# Mutating a minibinder against an RloB domain-containing protein

The target is an RloB domain-containing protein from Corynebacterium heidelbergense.

Target sequence: MGKFQRRSRGRSRSPRRPQQALRKRVLIVVEGSKGKSEQVYLQRWANDFGSPNFRVTVQAGCGEPSRVLDKCRDILDGEQNQGKDSYEHAVLVIDRDDHRKLDDVIAQCSGKKHGSTSLHVVVSNPQFEIWLLWHEIEYTAPVESKRLMKLVRKRELVNSKDCKVLSTRFPLEKYKDAVGRAQRSDSRATDSKYGKNPSSAMPWLIELLGG

Starting binder sequence: MKELIKAFHKALNYMEQAVEEMEEESEDDGELAFYAELLRQDLDKLWDDFFAFVEKVQEKEKQ

The predicted pose of the binder on its target:
Amino acid sequence: MGKFQRRSRGRSRSPRRPQQALRKRVLIVVEGSKGKSEQVYLQRWANDFGSPNFRVTVQAGCGEPSRVLDKCRDILDGEQNQGKDSYEHAVLVIDRDDHRKLDDVIAQCSGKKHGSTSLHVVVSNPQFEIWLLWHEIEYTAPVESKRLMKLVRKRELVNSKDCKVLSTRFPLEKYKDAVGRAQRSDSRATDSKYGKNPSSAMPWLIELLGG
Amino acid sequence: MKELIKAFHKALNYMEQAVEEMEEESEDDGELAFYAELLRQDLDKLWDDFFAFVEKVQEKEKQ
């Protein structure tokens, strides 16, 4: 193996590289699997609209709330052990609908840190797809999960063959309309606090990452 | 300047996704894993330099 310092040809000189405290790393751990709506939505949103003050990593937790929290802690500990820069924030994105132990997970995160990383929970009630629906329509009536999935499918916000996969044509740029609709439904949903059906704390996360 | 910063940030995010996928695809091939690690190191350095640039711009805007 050759020395790869030469790959920074002409740019290895000053100015000095800044300290890692200037990197605003944010970890987001979602309930769903890699490639499904939650992970894809958040990664695309961060890539296209996120504040340039943040480097956002979105990971799949693939499980119930306690497993999502465990995954989050494992990632934080693993990267610290590898000497990587810490995350300023770690955010769990969780559905209200799926939850035994949601309140316990919130209690472990609200106002808490893991090492130097602040922990947060974003809850969507009944589930993340209410946030997706709000990109297209106002909807404030209580809704069960099966009906909500039918609504997002009818609006073509998800893949026609797999309703857990985000539509390739999903209107990401309408997220500001979704913020307004979410707040009109229940503005009490915020960091580590969920609201009524329907609600989502996604507006809080958008604000955190939008600068 | 703000539009240039946004464009660079978006490019970094997509390079990040590509490097992550290269690392995953390479994990069972030691030679490829080595070169993916080089890309990772260069990208991490580029993130550092970008954040320094953004911070400096923000400092000058406060003056």
């Amino acid at each position: 193996m050759g020395k790869f310092q030469r790959r920074s040809r002409g740019r290895s000189r000053s100015p000095r590289r800044p300290q890692q405290a200037l990197r605003k790393r944010v970890l987001i751990v979602v309930e769903g699997s890699k490639g499904k709506s939650e992970q894809v939505y958040l990664q695309r949103w961060a890539n296209d609209f996120g504040s340039p003050n943040f480097r956002v990593t979105v990971q799949a937790g693939c499980g119930e709330p306690s497993r999502v929290l465990d995954k989050c802690r494992d990632i934080l500990d693993g990267e610290q052990n590898q000497g990587k820069d810490s995350y300023e924030h770690a955010v769990l994105v969780i559905d209200r609908d799926d939850h035994r132990k949601l309140d316990d997970v919130i209690a472990q995160c609200s106002g808490k840190k893991h090492g130097s990383t602040s922990l947060h929970v974003v809850v969507s009630n009944p589930q993340f797809e209410i946030w997706l629906l709000w990109h297209e329509i106002e909807y404030t009536a209580p809704v069960e999960s099966k009906r909500l999935m039918k609504l997002v499918r009818k609006r073509e916000l998800v893949n026609s063959k797999d309703c857990k996969v985000l539509s390739t044509r999903f209107p990401l740029e309408k997220y500001k309309d979704a913020v307004g609709r979410a707040q009109r439904s229940d503005s009490r949903a915020t960091d580590s606090k969920y609201g009524k059906n329907p609600s989502s704390a996604m507006p809080w996360l958008i604000e955190l990452l939008g600068g | 300047m703000k539009e240039l910063i946004k464009a660079f940030h978006k490019a970094l995010n997509y390079m990040e996704q590509a490097v992550e996928e290269m690392e995953e695809e390479s994990e069972d091939d030691g030679e490829l894993a080595f070169y993916a690690e080089l890309l990772r190191q260069d990208l991490d350095k580029l993130w550092d330099d970008f954040f320094a640039f953004v911070e400096k711009v923000q400092e000058k805007e406060k003056q």

All structures and binding outcomes described here come from computation, not from experiment.

## Mutant 1

The mutations are F to H at position 34 and D to L at position 44, and predicted binding stays about level. Binder position 34 makes no lasting target contact with either side chain. Binder D44 forms a salt bridge with target R55, which leucine only grazes. That bridge appears dispensable, although the binder shifts and its N13 gains a possibly compensating hydrogen bond to the backbone of target N47. The starting design remains the parent.

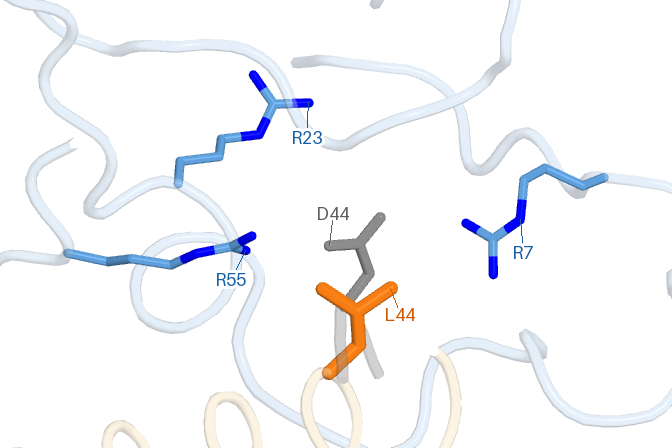
D to L at position 44 near target R7, R23 and R55, with the old side chain gray, the new one orange and target residues blue. Each close-up shows one of several predicted models, with close polar atoms joined by dashes; the text follows the consensus of the predictions, so the two can differ.

## Mutant 2

Under Q to M at position 17 and F to D at position 51, predicted affinity moves downward. In the parent, Q17 only brushes the target, whereas F51, on the second helix, rests against target L22, N53, F54 and R55. The mutant cannot be placed reliably. Putting a charge where an aromatic ring was packed is a plausible cause, but the mutations are not separated. Neither is kept.

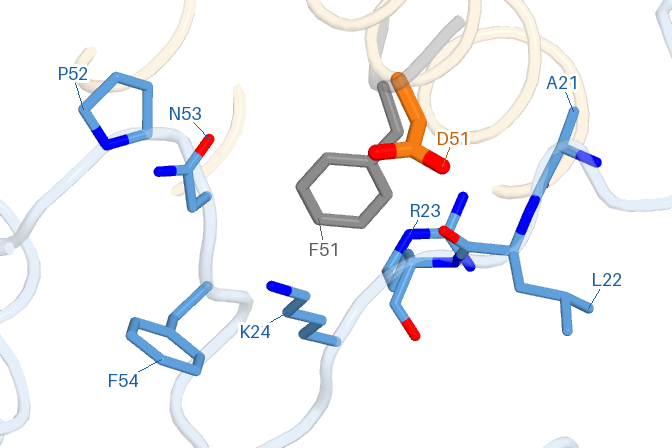
F to D at position 51, with target L22, N53 and F54.

## Mutant 3

Where Y to L at position 35 and K to R at position 45 are made, predicted affinity climbs. Leucine gives up the tyrosine's packing against target F4, while arginine lightly touches target R9 and R11 from a position that had no stable partner. These contacts do not explain the gain, which comes with a shift in the binder's placement. This mutant becomes the parent.

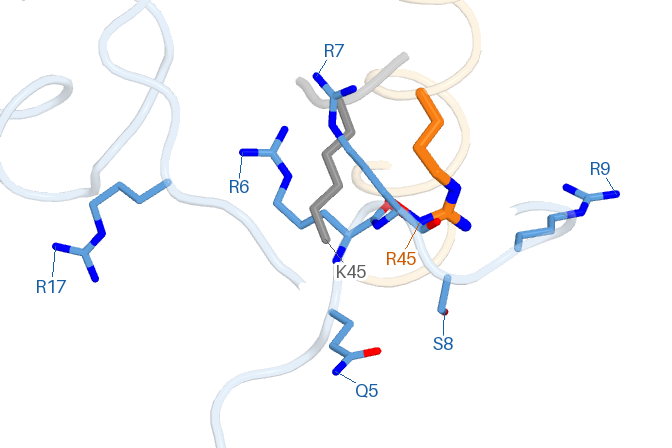
K to R at position 45, with target R7, S8 and R9.

## Mutant 4

For D to Y at position 42 and R to Q at position 45, predicted binding shows no clear change. Binder position 42 engages nothing on the target before or after, and position 45 trades glancing contacts with target R9 and R11 for one with R17. Arginine therefore seems inessential here. The parent is retained.

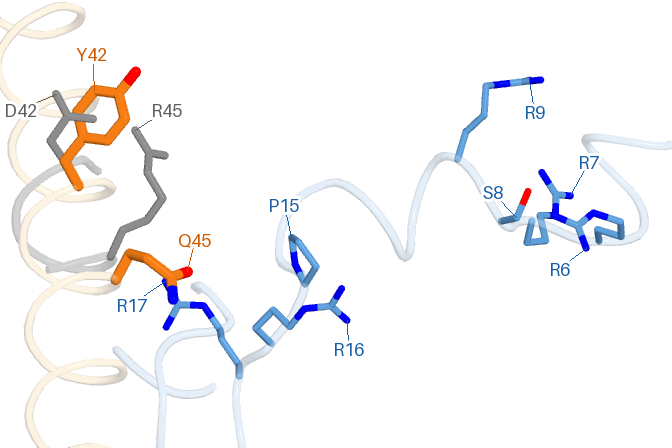
R to Q at position 45 and D to Y at position 42, with target R9 and R17.

## Mutant 5

Under D to L at position 44, D to M at position 48 and F to L at position 51, modelled affinity moves downward. Binder M48 lies against target R17, but L44 forfeits the bridge to target R55, and L51 leaves the ring's site on target K24, N53, F54 and R55. The binder shifts, and its I5 loses target P52. Since L44 is tolerated in mutant 1, suspicion falls more on the other mutations. All are discarded.

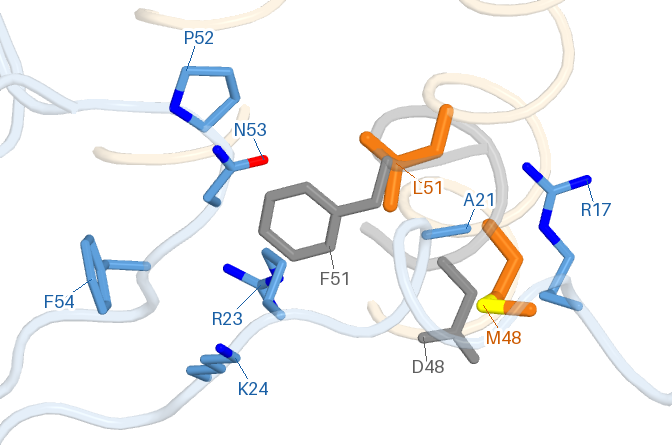
F to L at position 51 and D to M at position 48, with target R17, K24, N53 and F54.

## Mutant 6

With E to P at position 24, D to E at position 49 and F to L at position 51, predicted affinity falls steeply. Salt bridges from binder E24 to target K34 and from binder D49 to target R11 disappear as the binder moves. Of the ring's partners, leucine keeps only target N53. Proline, lacking a backbone amide hydrogen, may also disturb the first helix. The parent stands.

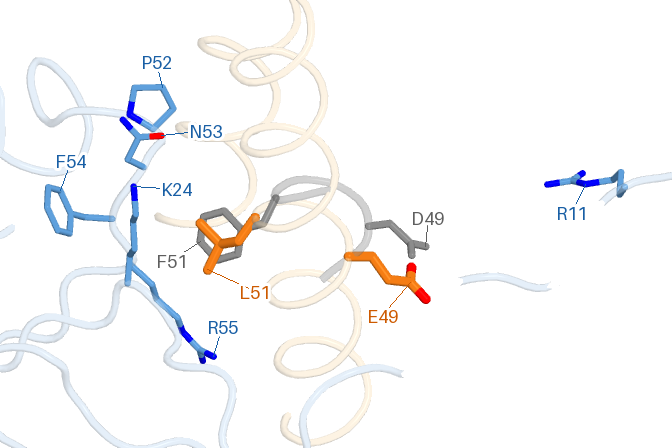
F to L at position 51 and D to E at position 49, with target R11, N53 and R55.

## Mutant 7

The mutations are Y to H at position 14, D to I at position 44 and F to M at position 51, and the direction of predicted binding is sharply downward. In the parent, Y14 packs against target N47 and hydrogen-bonds to target D48, while binder D44 and F51 both engage target R55. No dependable complex emerges for the mutant, perhaps because both helices lose support at once. It is set aside.

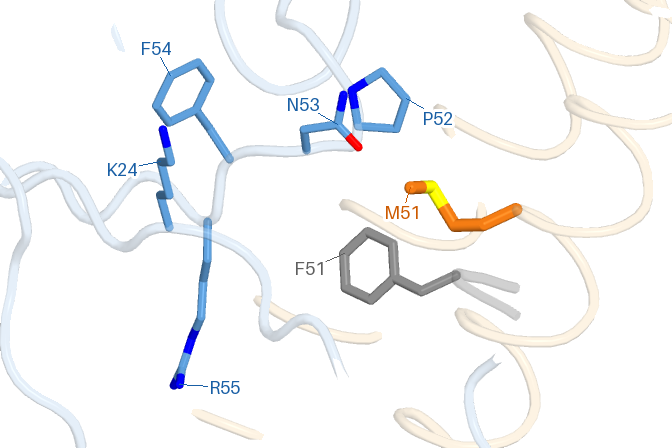
F to M at position 51, with target K24, N53, F54 and R55.

## Mutant 8

Under E to D at position 16, E to Q at position 20 and K to A at position 62, computed affinity moves upward. On the first helix, the shorter D16 keeps the salt bridge to target R55, and binder Q20 turns a faint contact with target Q59 into a hydrogen bond. Position 62 remains unengaged. Binder Q17 also gains a hydrogen bond to target N47, and binder E21 a salt bridge to target K34. The helix may fit better overall, though no single mutation can be credited. All three are carried forward.

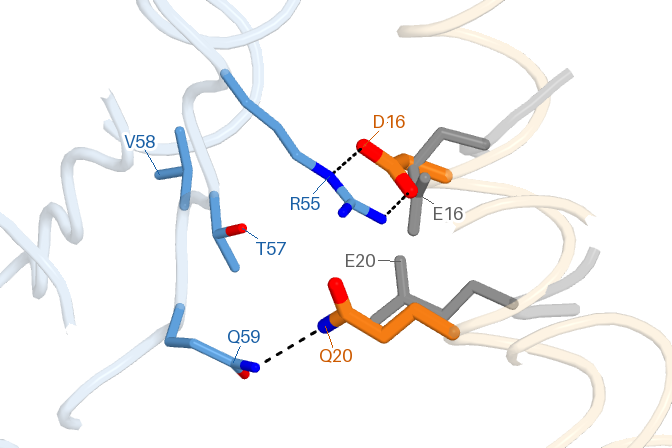
E to Q at position 20 and E to D at position 16, with target R55, T57, V58 and Q59.

## Mutant 9

Where I to V at position 5 and F to V at position 8 are made, expected affinity climbs. Binder V5 sits against target P52 as isoleucine does, and position 8 has no persistent target partner in either form. Binder F51 picks up packing against target K24, a contact also seen in earlier models. Smaller side chains might let the helices settle differently, but the contacts offer little explanation. This is the new parent.

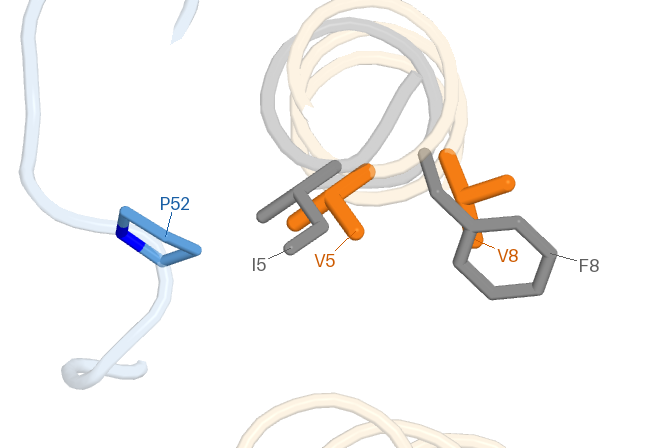
I to V at position 5 and F to V at position 8, with target P52.

## Mutant 10

For E to M at position 37, D to S at position 44 and F to A at position 51, predicted binding drops far below the parent's. Serine loses the bridge to target R55, and alanine meets target R23 instead of the ring's broad patch. As the binder moves, its Q20 loses hydrogen bonds to target V58 and Q59. New bonds from binder H9 and Y14 apparently cannot compensate, and the mutant is dropped.

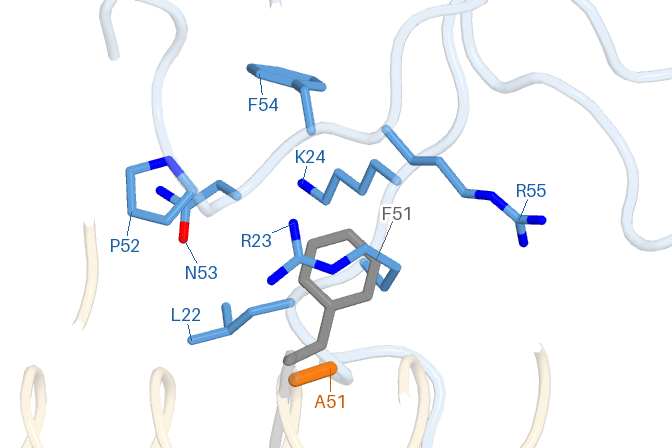
F to A at position 51, with target R23, K24, N53, F54 and R55.

## Mutant 11

Under H to F at position 9 and E to D at position 37, predicted affinity moves downward. Binder H9 both packs against target P52 and hydrogen-bonds to the backbone of target S51 and F54. Phenylalanine packs along target G50, S51 and P52 but has no ring nitrogen for those bonds, and the binder shifts. This seems the likelier cause, as binder E37 gives up only a marginal contact with target K84. The parent is kept.

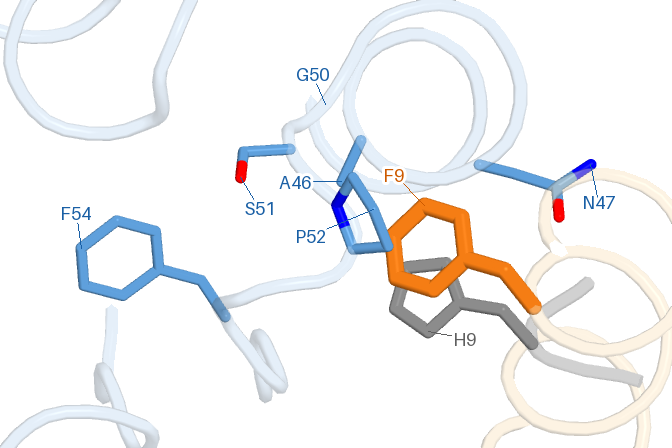
H to F at position 9, with target G50, S51, P52 and F54.

## Mutant 12

With E to S at position 24, E to G at position 25 and Q to E at position 58, modelled affinity declines. Binder E58 preserves the hydrogen bond to target N53. However, binder S24 loses the packing and salt bridge with target K34, and G25 loses a light touch on the same lysine. Removing negative charge there may be costly, and glycine may loosen the helix. These mutations are not adopted.

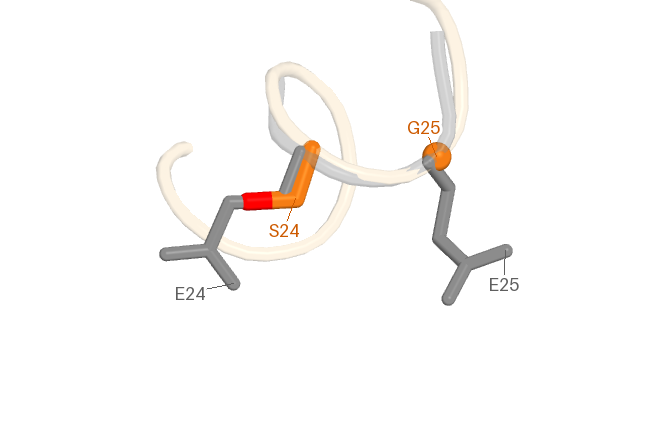
E to S at position 24 and E to G at position 25, with the old binder laid onto the new pose and no target residue close enough to draw.

## Mutant 13

The mutations are L to M at position 43 and Q to D at position 58, and predicted binding weakens. Methionine loses leucine's slight contact with target R55. Aspartate, shorter than glutamine, no longer hydrogen-bonds to target N53, and binder Q20 loses its bond to target Q59. Because glutamate keeps the N53 bond in mutant 12, reach may matter more than charge for that contact. The parent is unchanged.

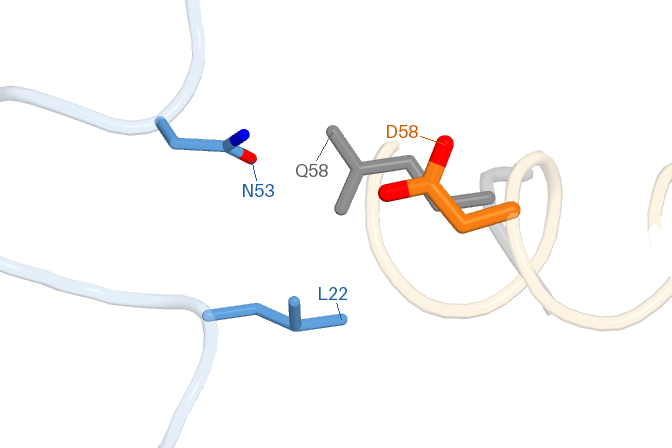
Q to D at position 58, with target L22 and N53.

## Mutant 14

Under E to Q at position 37, D to Q at position 48 and V to L at position 54, computed affinity hardly moves. Binder Q48 replaces a like-charge approach to target D85 with a hydrogen bond, though the aspartate's packing against target R17 goes. Binder L54 settles against target P52 and N53, while binder F50 loses P52 and position 37 stops grazing target K84. Gains and losses may cancel, and the parent stays.

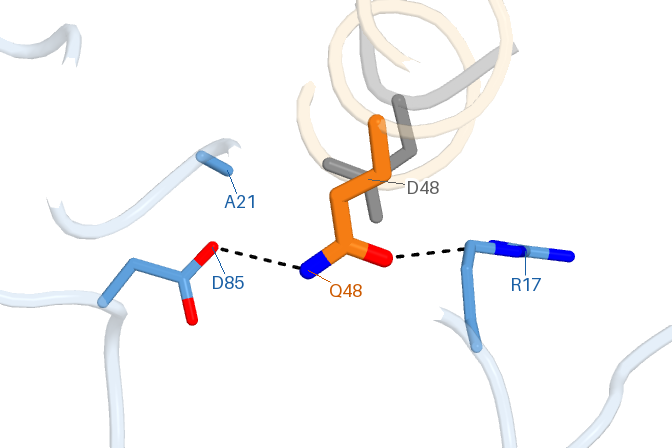
D to Q at position 48, with target R17, A21 and D85.

## Mutant 15

Where K to S at position 10, F to R at position 51 and E to H at position 59 are made, predicted affinity plunges. Serine loses the lysine's salt bridge to target D48 and its packing against target N47. In the shifted complex, binder R51 engages target L22 but brings positive charge near target R25 and R55, which probably repel it. Binder position 59 has no regular partner either way. The mutant is rejected.

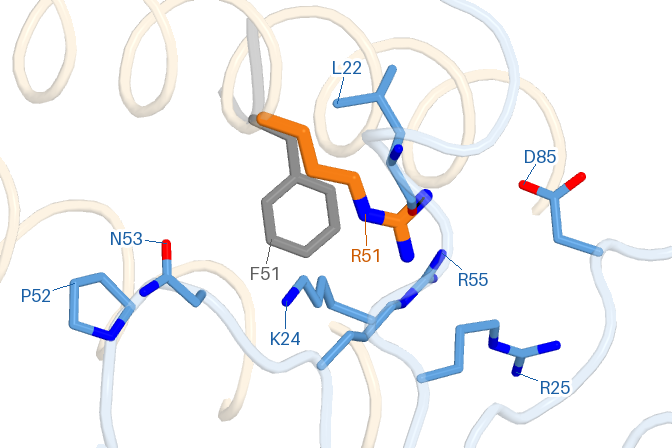
F to R at position 51, with target L22, R25 and R55.

## Mutant 16

For Q to N at position 20 and E to Q at position 21, predicted binding is essentially unaltered. The shorter asparagine loses the hydrogen bonds to target V58 and Q59, and neutral glutamine loses the bridge to target K34. Meanwhile binder H9 bonds to the backbone of target G50, and binder Y14 engages target N47 and D48. The lost contacts thus appear replaceable. The parent is retained.

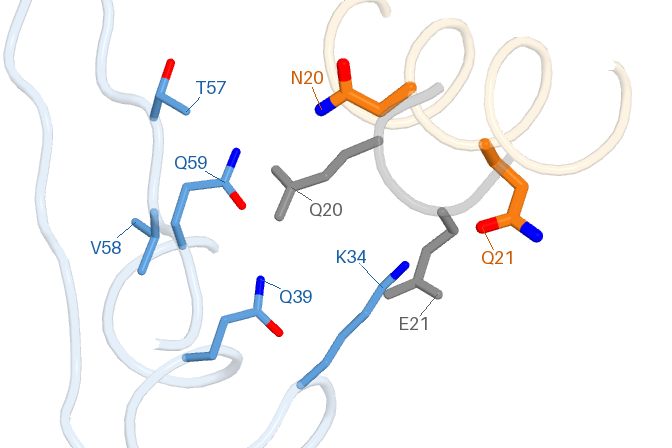
Q to N at position 20 and E to Q at position 21, with target K34, V58 and Q59.

## Mutant 17

Under D to Q at position 16, F to V at position 51 and E to D at position 55, expected affinity moves downward. Binder Q16 exchanges a salt bridge for hydrogen bonds to target R55, T57 and the V56 backbone. In the repositioned binder, V51 merely skims target R23, and D55 loses the packing against target P18. The new bonds seem not to repay the lost packing, and nothing is carried forward.

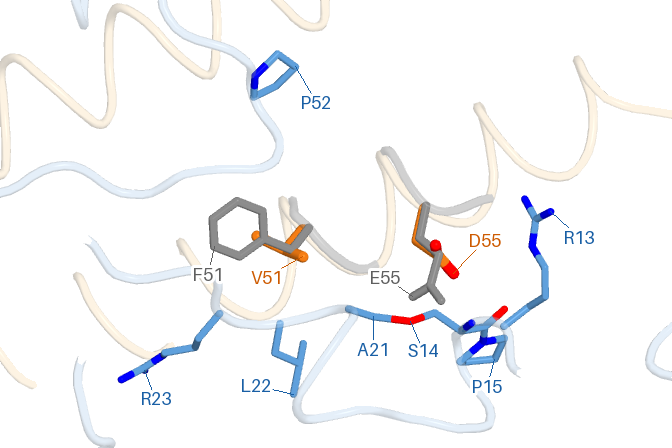
F to V at position 51 and E to D at position 55, with target L22, R23 and P52.

## Mutant 18

Where D to G at position 28 and F to G at position 34 are made, predicted affinity is preserved. Binder position 28 lies in the connecting loop and position 34 in the second helix. Neither holds a target contact before or after, which probably explains the tolerance. The parent stays.

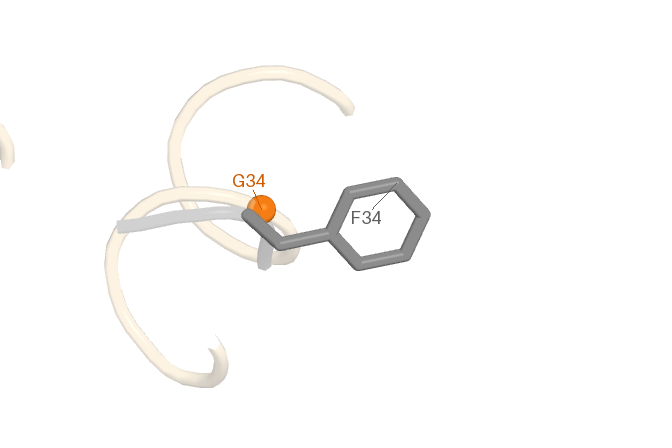
F to G at position 34, with no target residue close enough to draw.

## What the target wants from a binder

The best design is mutant 9, which also inherits the mutations of mutants 3 and 8. Its interface is modelled with confidence, and its predicted binding is far better than the starting design's.

Final sequence: MKELVKAVHKALNYMDQAVQEMEEESEDDGELAFLAELLRQDLDRLWDDFFAFVEKVQEKEAQ

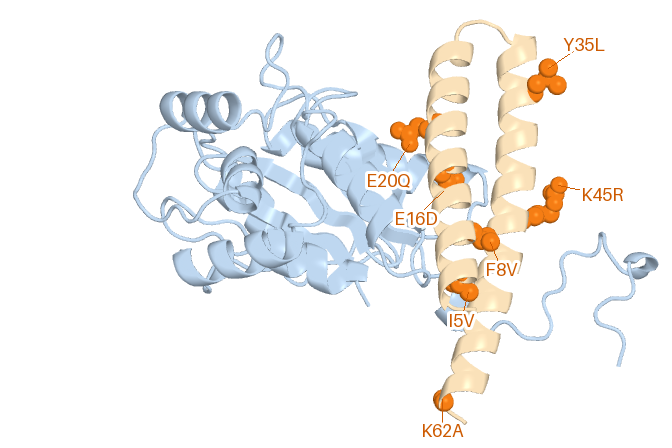
The final complex, with the target pale blue, the binder pale orange and side chains that differ from the start as orange spheres.

The predictions most consistently favor phenylalanine at binder position 51, against target K24, N53, F54 and R55. Every mutant with D, L, M, A, R or V there fares worse, although each carries other mutations too. On the same helix, position 58 appears to want a polar side chain long enough to reach target N53. Binder W47 and F50 pack against target R55 and P52 respectively, but are never varied.

On the first helix, the predictions favor a small hydrophobic residue at position 5 against target P52, and a histidine at position 9 that can bond to the target backbone. The preferred design also matches charges: binder K10 with target D48, binder D16 with target R55, and binder E24 with target K34. These preferences are all inferred from combined mutations.

The polar contacts at binder positions 20, 21 and 44 look replaceable, and positions 28, 34 and 42 tolerate the changes tried. The predictions argue against replacing the ring at position 51 with an aliphatic or charged group, removing hydrogen bonding at position 9, shortening position 58, or stripping the charges from positions 10 and 24.